Client: What chemical problem does this site pose?

Consultant: The target, a leucine-rich repeat N-terminal domain protein from flowering plants, presents greasy side chains interspersed with exposed backbone. A binder has to cover the former while offering hydrogen bonds to the latter. All the structures and binding effects we discuss are computed rather than measured, and could be mistaken.

Client: Here is the target: MSHTATLFKLVSVSAQHWDGVIVTQADYQSLRAIKHEFIDFRGFLRSWNDSGYGVCSGGWAGIKCLKGQVIAIQLPWRGLGGRISEKIGQLQALRKLSLHDNVLGGPVPRSLGFLPNLRGIYLFNNRLSGSIPPSVALDP

And the starting 90-residue minibinder: MELLTIKEIIELYRELKKDASNASEEVRKDGTKVHRAKDPERGIELTIIVPPDGSMIKVIVKPLDGDELEVVINGGSLDAPVPIPKKKKQ

A model of the two together, with the target as the first chain:
């Protein structure tokens, strides 16, 4: 058994460890705040770790990035409670937010309205605050 | 860009609908209602879709240039904010 074979194994392990895309510090901090305001009864967000390791490389459930910026959060059917943090509006590159079919309460954050790149917001089948059916408002 | 609530989007649709050339309505076989209106002052086409059970509301804001925004929420969440282009100054 030669030293060459041992060195080859070490290099291979190192290469796999560093093949991910690194999230921006701003987006990482925003995701921490967002996790804090969720109530994760079933533990689906335990992958959202305290170090920020793997945010953009498939380690964080429901997160998709482009060039280190979060472009999508997709966590439907997770039994998530709590509320949607206003810090969601800090994710300046966000294109899609899908949190439908959870048990989220509180208002839809006003900060969502200022995200310049949004293409889709899917929040149905939650317990978000509201008042009258839209069919009544449309058919006077 | 400005923020309108879902309620205010519905009110905007009702104002646009006063000019029949700007608006159309469709009821699909399953009872889903589809409301469309053009807003030339904002340079958009607005679509509001409501399924027959009223469980959700879909709002689509499509600018003449740029990507559309699709919002789908609980039918009762009329306070939810939607970004929409401002009226052009004349």
């Amino acid at each position: 058994m030669s030293h060459t074979a041992t060195l080859f194994k070490l290099v291979s392990v190192s290469a796999q460890h560093w093949d991910g895309v690194i999230v921006t510090q701003a987006d990482y901090q925003s995701l921490r705040a967002i996790k804090h305001e969720f109530i994760d009864f079933r533990g689906f967000l335990r992958s959202w770790n305290d170090s920020g390791y793997g945010v953009c490389s498939g380690g964080w459930a429901g997160i998709k990035c482009l060039k280190g910026q979060v472009i999508a959060i997709q966590l439907p059917w997770r039994g998530l409670g709590g509320r949607i943090s206003e810090k969601i509006g800090q994710l300046q590159a966000l294109r899609k937010l899908s949190l439908h079919d959870n048990v989220l309460g509180g208002p839809v954050p006003r900060s969502l309205g200022f995200l310049p790149n949004l293409r889709g917001i899917y929040l149905f089948n939650n317990r978000l605050s509201g008042s009258i059916p839209p069919s009544v408002a449309l058919d006077p | 860009m400005e923020l309108l609530t879902i309620k205010e989007i519905i009110e905007l649709y009702r104002e646009l609908k006063k000019d029949a050339s700007n608006a159309s309505e469709e009821v699909r076989k399953d009872g889903t209602k589809v409301h469309r209106a053009k807003d030339p002052e904002r340079g958009i086409e607005l679509t509001i879709i409501v399924p027959p059970d009223g469980s959700m509301i879909k709002v689509i804001v499509k600018p003449l240039d740029g990507d559309e925004l699709e919002v789908v929420i609980n039918g009762g969440s009329l306070d939810a904010p939607v970004p929409i282009p401002k009226k052009k100054k004349q």

Is binding lower or higher after Ile48Val in the binder's strand 4?

Consultant: Neither; it is predicted to be essentially the same. Ile48 rests on the target's Leu138, which the shorter valine hardly reaches, so that contact seems to matter little. The starting design remains the incumbent, the best so far, on which each round builds.

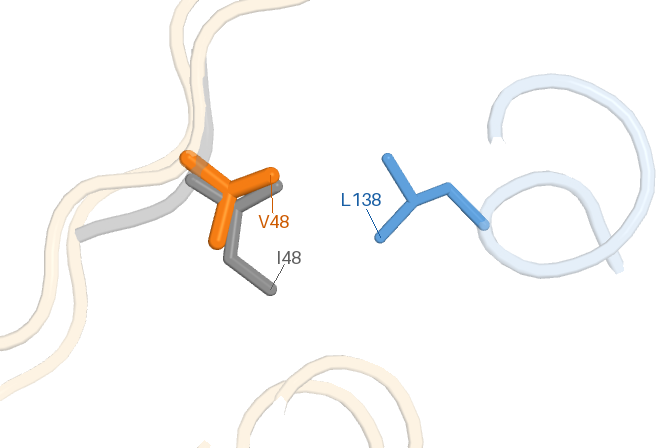
Ile48Val beside Leu138, with the old side chain gray, the new one orange and target residues blue. The close-ups each come from a single predicted structure, whose polar contacts are dashed; only those that persist from model to model count as bonds in the text.

Client: With Leu3Glu in strand 1 and Glu70Asp in strand 6, is the binder stronger or weaker?

Consultant: Much weaker in the prediction, with no reliable placement on the target. Leu3 covered the target's Gly113 and Phe114, a poor setting for a charge. Glu70 paired backbones with the target's Arg119 and Ile121 and hydrogen-bonded to its Tyr122, which a shorter aspartate might miss. Either mutation could be responsible.

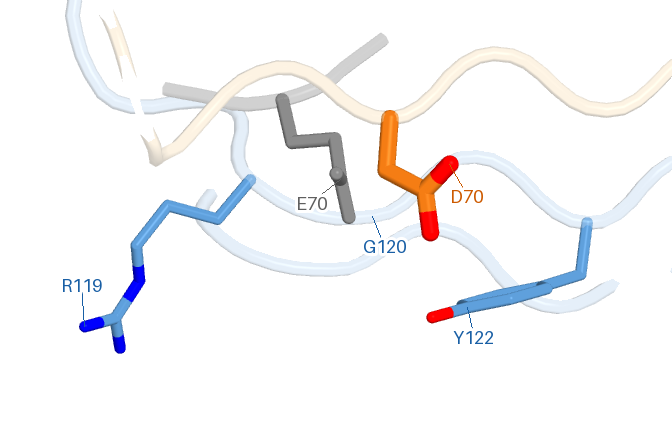
Glu70Asp near the target's Arg119, Gly120 and Tyr122.

Client: Would Pro81Asn, in strand 7, be a gain or a loss?

Consultant: Neither one, as modelled. Proline lay against the target's Val108, Pro109 and Arg110, whereas asparagine only grazes Arg110 and Gly113. The ring appears dispensable, but the amide brings no evident benefit.

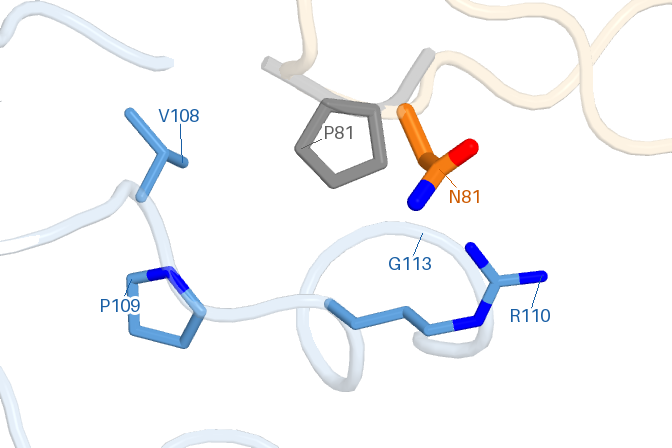
Pro81Asn with the target's Val108, Pro109, Arg110 and Gly113.

Client: Give me a call on the loop mutation Ser77Asn: keep, cut, or indifferent?

Consultant: Keep; predicted binding improves. Serine hydrogen-bonded to the target's backbone at Ser129, and asparagine reaches Leu128 as well. Its longer amide, both donor and acceptor, probably suits this exposed backbone better. Asn77 joins the incumbent.

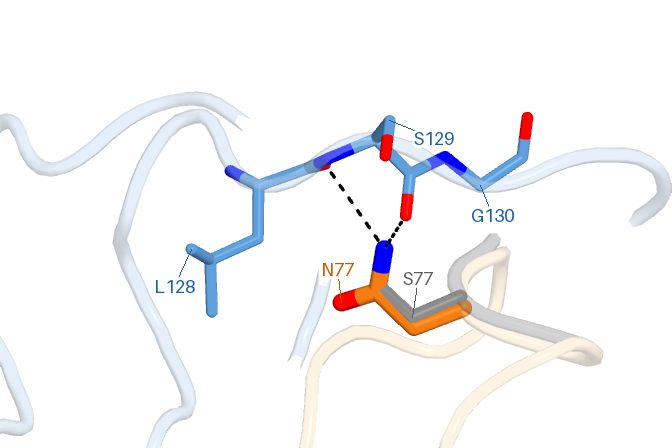
Ser77Asn beside the target's Leu128, Ser129 and Gly130.

Client: Is binding lower or higher after Pro83Gln in strand 7?

Consultant: Lower, by the prediction. Glutamine retains proline's contact with the target's Gly113 and adds a hydrogen bond to its backbone, while the binder's Pro81 shifts from Val108 to Leu112. Losing the rigid ring may cost more than the new bond repays.

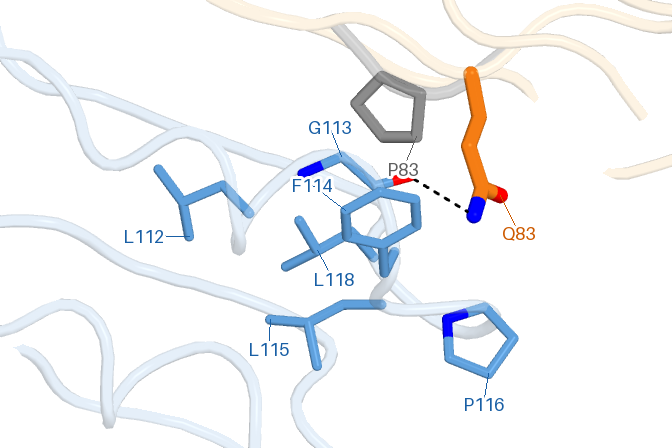
Pro83Gln near the target's Leu112, Gly113, Phe114 and Leu115.

Client: Would Gly76Asn, in the loop after strand 6, make a stronger or weaker binder?

Consultant: Stronger, as computed, so it is carried forward. Glycine made a backbone hydrogen bond with the target's Ser131; asparagine instead leans on Pro133. Adding a side chain may fill space and steady a flexible loop.

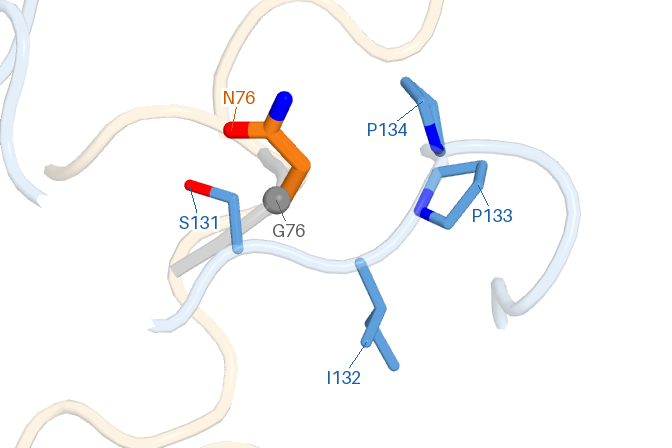
Gly76Asn with the target's Ser131, Ile132, Pro133 and Pro134.

Client: Are Met56Ile in strand 5 and Pro81Ala together a gain or a loss?

Consultant: A large predicted gain, and both enter the incumbent. Isoleucine sits on the target's Phe124 as methionine did, and its branched shape suits a strand. Alanine trades proline's packing on the target's Val108, Arg110 and Gly113 for a backbone hydrogen bond with Gly113, plausibly because it has the NH that proline lacks. Asparagine has that NH too and did not help earlier, and neither mutation here can be credited separately.

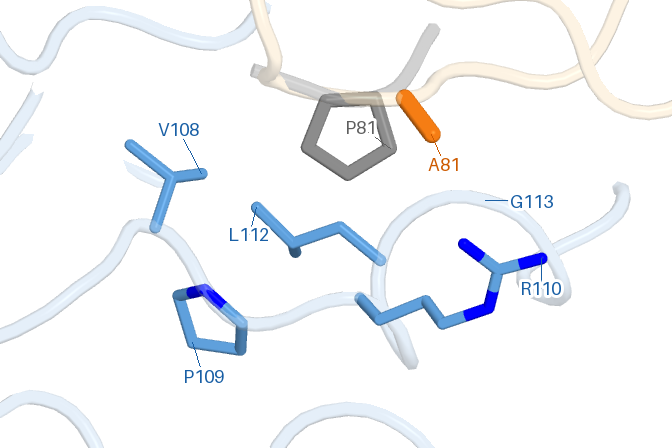
Pro81Ala near the target's Val108, Arg110 and Gly113.

Client: Keep, cut, or indifferent on Arg14Ile, in helix 1?

Consultant: Cut; modelled binding worsens sharply. Arginine lay against the target's Ala137 and hydrogen-bonded to its backbone. Isoleucine only brushes Ala137 and Leu138. Despite those greasy neighbours, the position seems to need a long hydrogen-bond donor.

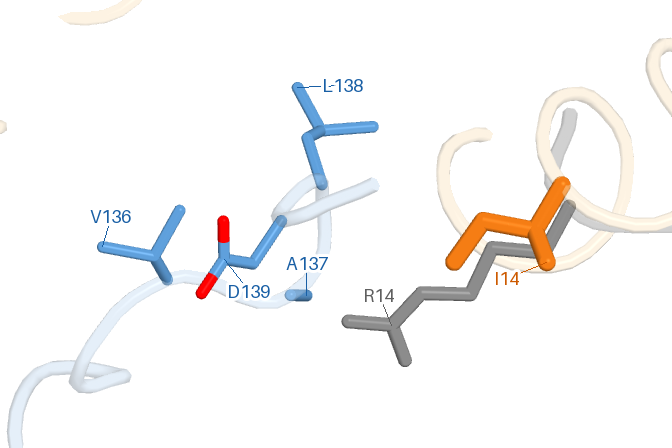
Arg14Ile beside the target's Val136, Ala137, Leu138 and Asp139.

Client: Is binding lower or higher after the reversion Asn77Ser?

Consultant: Far lower, the prediction says. The hydrogen bonds to the target's Leu128 and Ser129 disappear, leaving serine just skimming that loop, and the binder's Ala81 loses its bond to Gly113. This supports the idea that asparagine's reach matters.

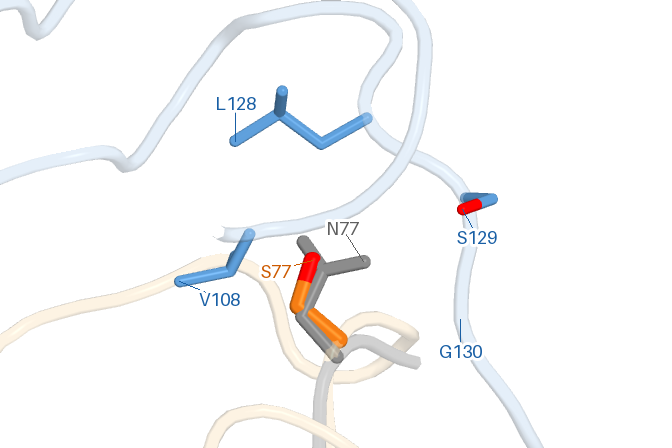
Asn77Ser with the target's Leu128, Ser129 and Gly130.

Client: Stronger or weaker with Asp67Glu, in the loop before strand 6?

Consultant: Neither; it is expected to be comparable. Aspartate formed a salt bridge with the target's Arg119, while glutamate merely rests against it. That charge pair apparently adds little, as is common where water competes.

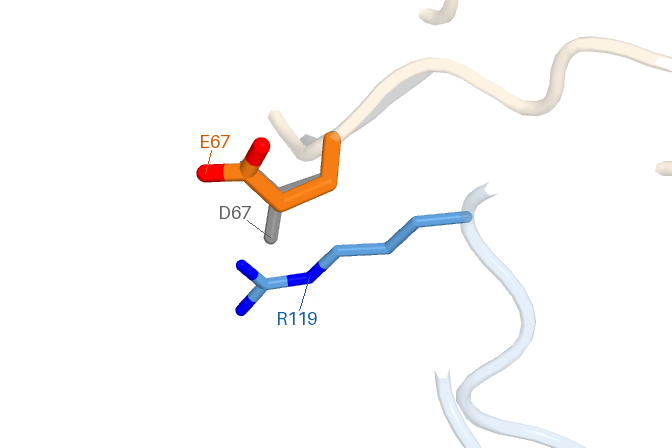
Asp67Glu beside the target's Arg119.

Client: Would Lys17Phe in helix 1, with the loop mutation Leu78Phe, be a gain or a loss?

Consultant: A heavy predicted loss, leaving no trustworthy bound structure. Lys17 scarcely met the target's Pro140, and Leu78 sat on its Pro134. An aromatic ring might crowd the loop or disturb the helix, but the two effects cannot be separated.

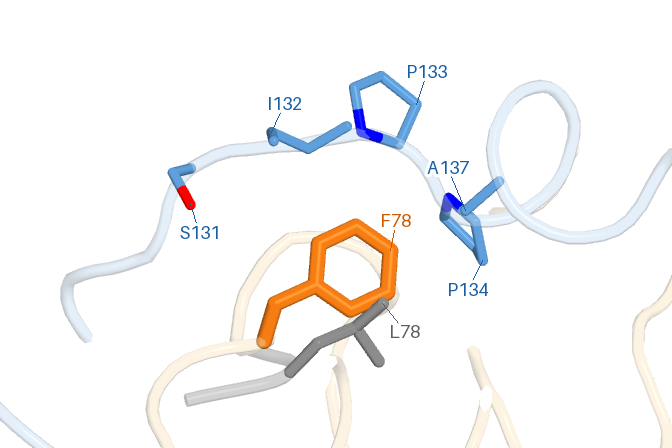
Leu78Phe near the target's Ile132, Pro133, Pro134 and Ala137.

Client: Your call on Asn74Ile in strand 6 together with Asn76Asp?

Consultant: Cut; computed binding worsens greatly, and the binder's position becomes uncertain. In the incumbent, Asn74 hydrogen-bonds to the target's backbone at Asn125, and Asn76 now does so at Gly130 while touching Pro134. Neither new side chain can donate a hydrogen bond, a plausible cause, though either mutation might dominate.

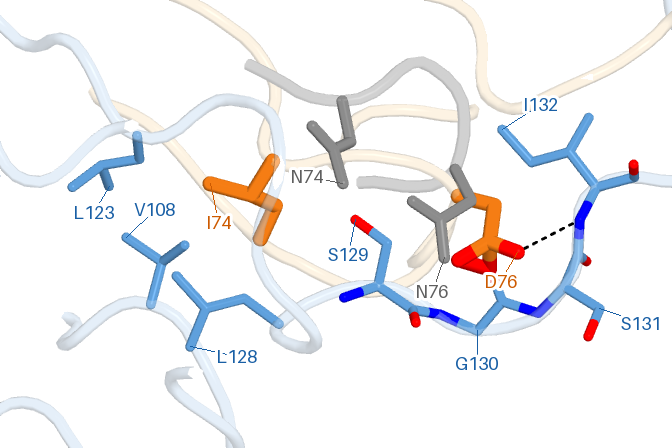
Asn74Ile and Asn76Asp near the target's Leu123 and its Leu128 to Ile132 stretch.

Client: Is binding lower or higher after Glu68Pro, in the loop before strand 6?

Consultant: Higher in the model, making this the incumbent. Both residues have only glancing contact with the target's Leu118 and Arg119, so direct contacts do not explain it. Proline may stiffen the approach to the strand. Elsewhere, the binder's Met1 gains contact with the target's Pro116, and its Val82 with Ile121.

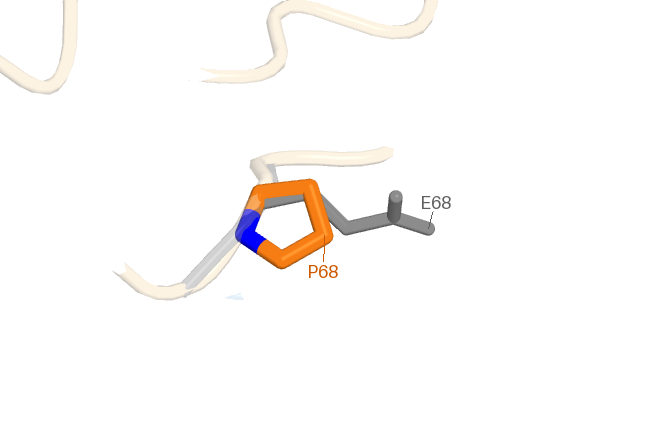
Glu68Pro, with no target residue close enough to be drawn.

Client: Would Glu70Gly give a stronger or weaker binder?

Consultant: Much weaker, as predicted, with no dependable binding arrangement. Glycine removes the side chain that lay on the target's Tyr122 and hydrogen-bonded to it. Its flexibility probably also loosens the strand pairing with Arg119 and Ile121. This time the damage traces to position 70 alone.

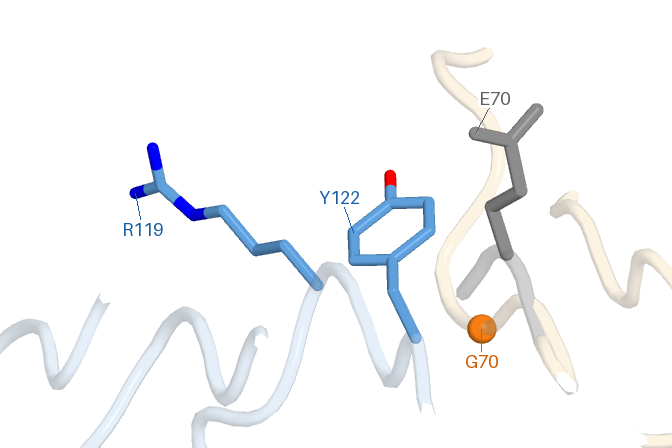
Glu70Gly, laid onto the earlier design's pose, beside the target's Arg119 and Tyr122.

Client: Is Ala80Phe, in the loop before strand 7, a gain or a loss?

Consultant: A large loss, as computed. Alanine touched the target's Val108, and phenylalanine extends to Leu112 and Ile121 too. However, the binder's Leu69 comes off Ile121, and its Asn77 loses the bond to Leu128, which Asn76 picks up. The ring may wedge in at the expense of the surrounding fit.

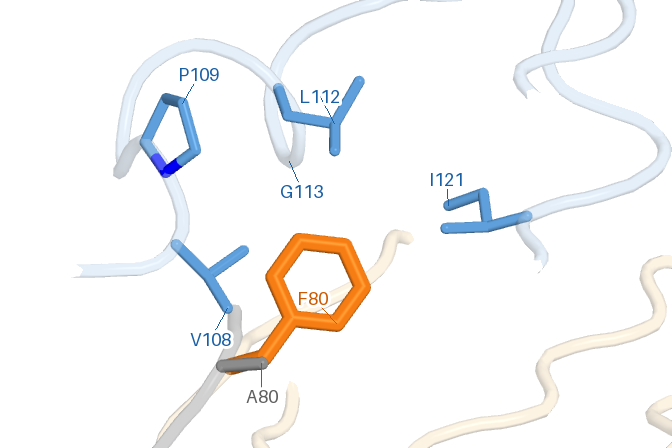
Ala80Phe among the target's Val108, Leu112 and Ile121.

Client: Keep, cut, or indifferent on His35Leu, in strand 3?

Consultant: Indifferent; predicted binding is flat, so histidine stays. It hardly met the target's Leu138, whereas leucine settles against Pro140. That residue ends the chain shown and may be too mobile to reward packing. The binder's Ala81 also loses its bond to Gly113, which could offset a benefit.

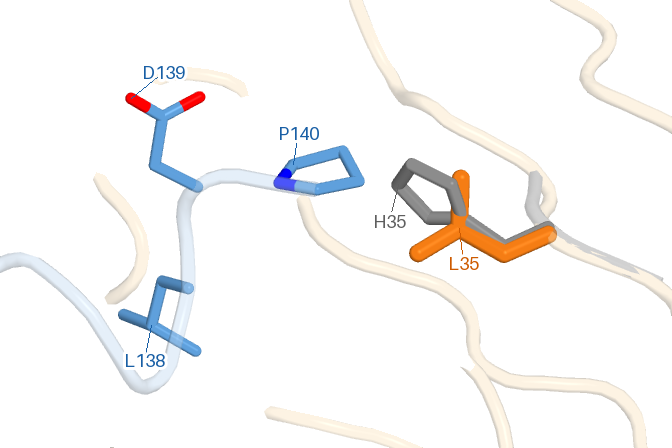
His35Leu near the target's Leu138, Asp139 and Pro140.

Client: Is binding lower or higher after Asn77Thr?

Consultant: Far lower, in the prediction. Threonine touches the target's Leu128 but loses the hydrogen bonds to the Leu128 and Ser129 backbone. As with serine, a short hydroxyl side chain seems a poor substitute for the amide.

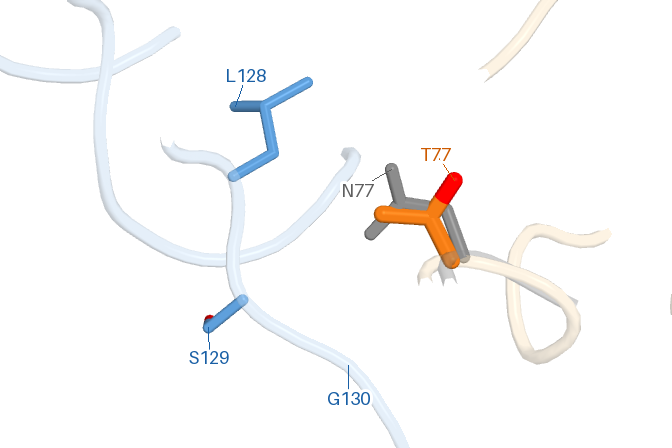
Asn77Thr beside the target's Leu128, Ser129 and Gly130.

Client: Stronger or weaker with Ile48Phe and the loop mutation Gly75Leu?

Consultant: Weaker, as modelled. Phenylalanine keeps isoleucine's contact with the target's Leu138, and leucine reaches Ile132 where glycine only grazed Pro133. Yet the binder's Leu69 and Val82 both come away from Ile121. Added bulk may shift the binder, though I cannot say which mutation does it.

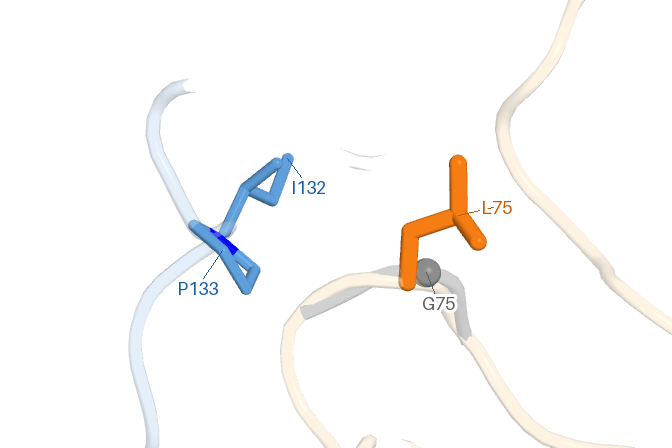
Gly75Leu beside the target's Ile132 and Pro133.

Client: Which design comes out best overall?

Consultant: The incumbent carrying Met56Ile, Glu68Pro, Gly76Asn, Ser77Asn and Pro81Ala. It is predicted to bind far better than the start, with a confidently modelled interface. Its sequence is: MELLTIKEIIELYRELKKDASNASEEVRKDGTKVHRAKDPERGIELTIIVPPDGSIIKVIVKPLDGDPLEVVINGNNLDAAVPIPKKKKQ

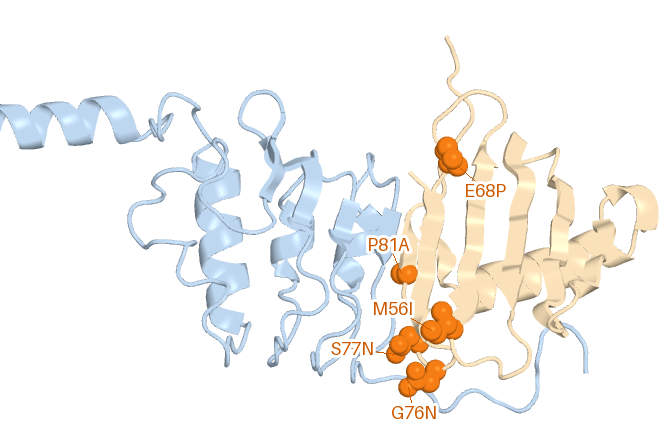
The final complex, with the target pale blue, the binder pale orange and side chains that differ from the start as orange spheres.

Client: So what does this target want from a binder?

Consultant: The predictions favor a firm strand, the binder's Leu69 to Val72, paired with the target's backbone from Arg119 to Leu123, with Glu70 reaching Tyr122. They also favor side chains that can hydrogen-bond to exposed target backbone: Asn77 at Leu128 and Ser129, and Arg14 at Val136 and Ala137. The binder's Asn74 and Asn76 probably belong in that group, although Asn76's contacts vary between models.

Around these, the preferred design uses moderate nonpolar side chains: Leu3 on the target's Phe114, Ile56 on Phe124, and Leu69, Val71 and Val82 on Ile121. It keeps alanine at binder positions 80 and 81 and proline at 68 and 83. Positions 35, 48 and 67 tolerate the modest swaps tried singly.

The predictions argue against glycine at 70, short hydroxyl side chains at 77, isoleucine at 14 and an aromatic ring at 80. Avoid chasing extra contacts if they displace the ones already holding the interface.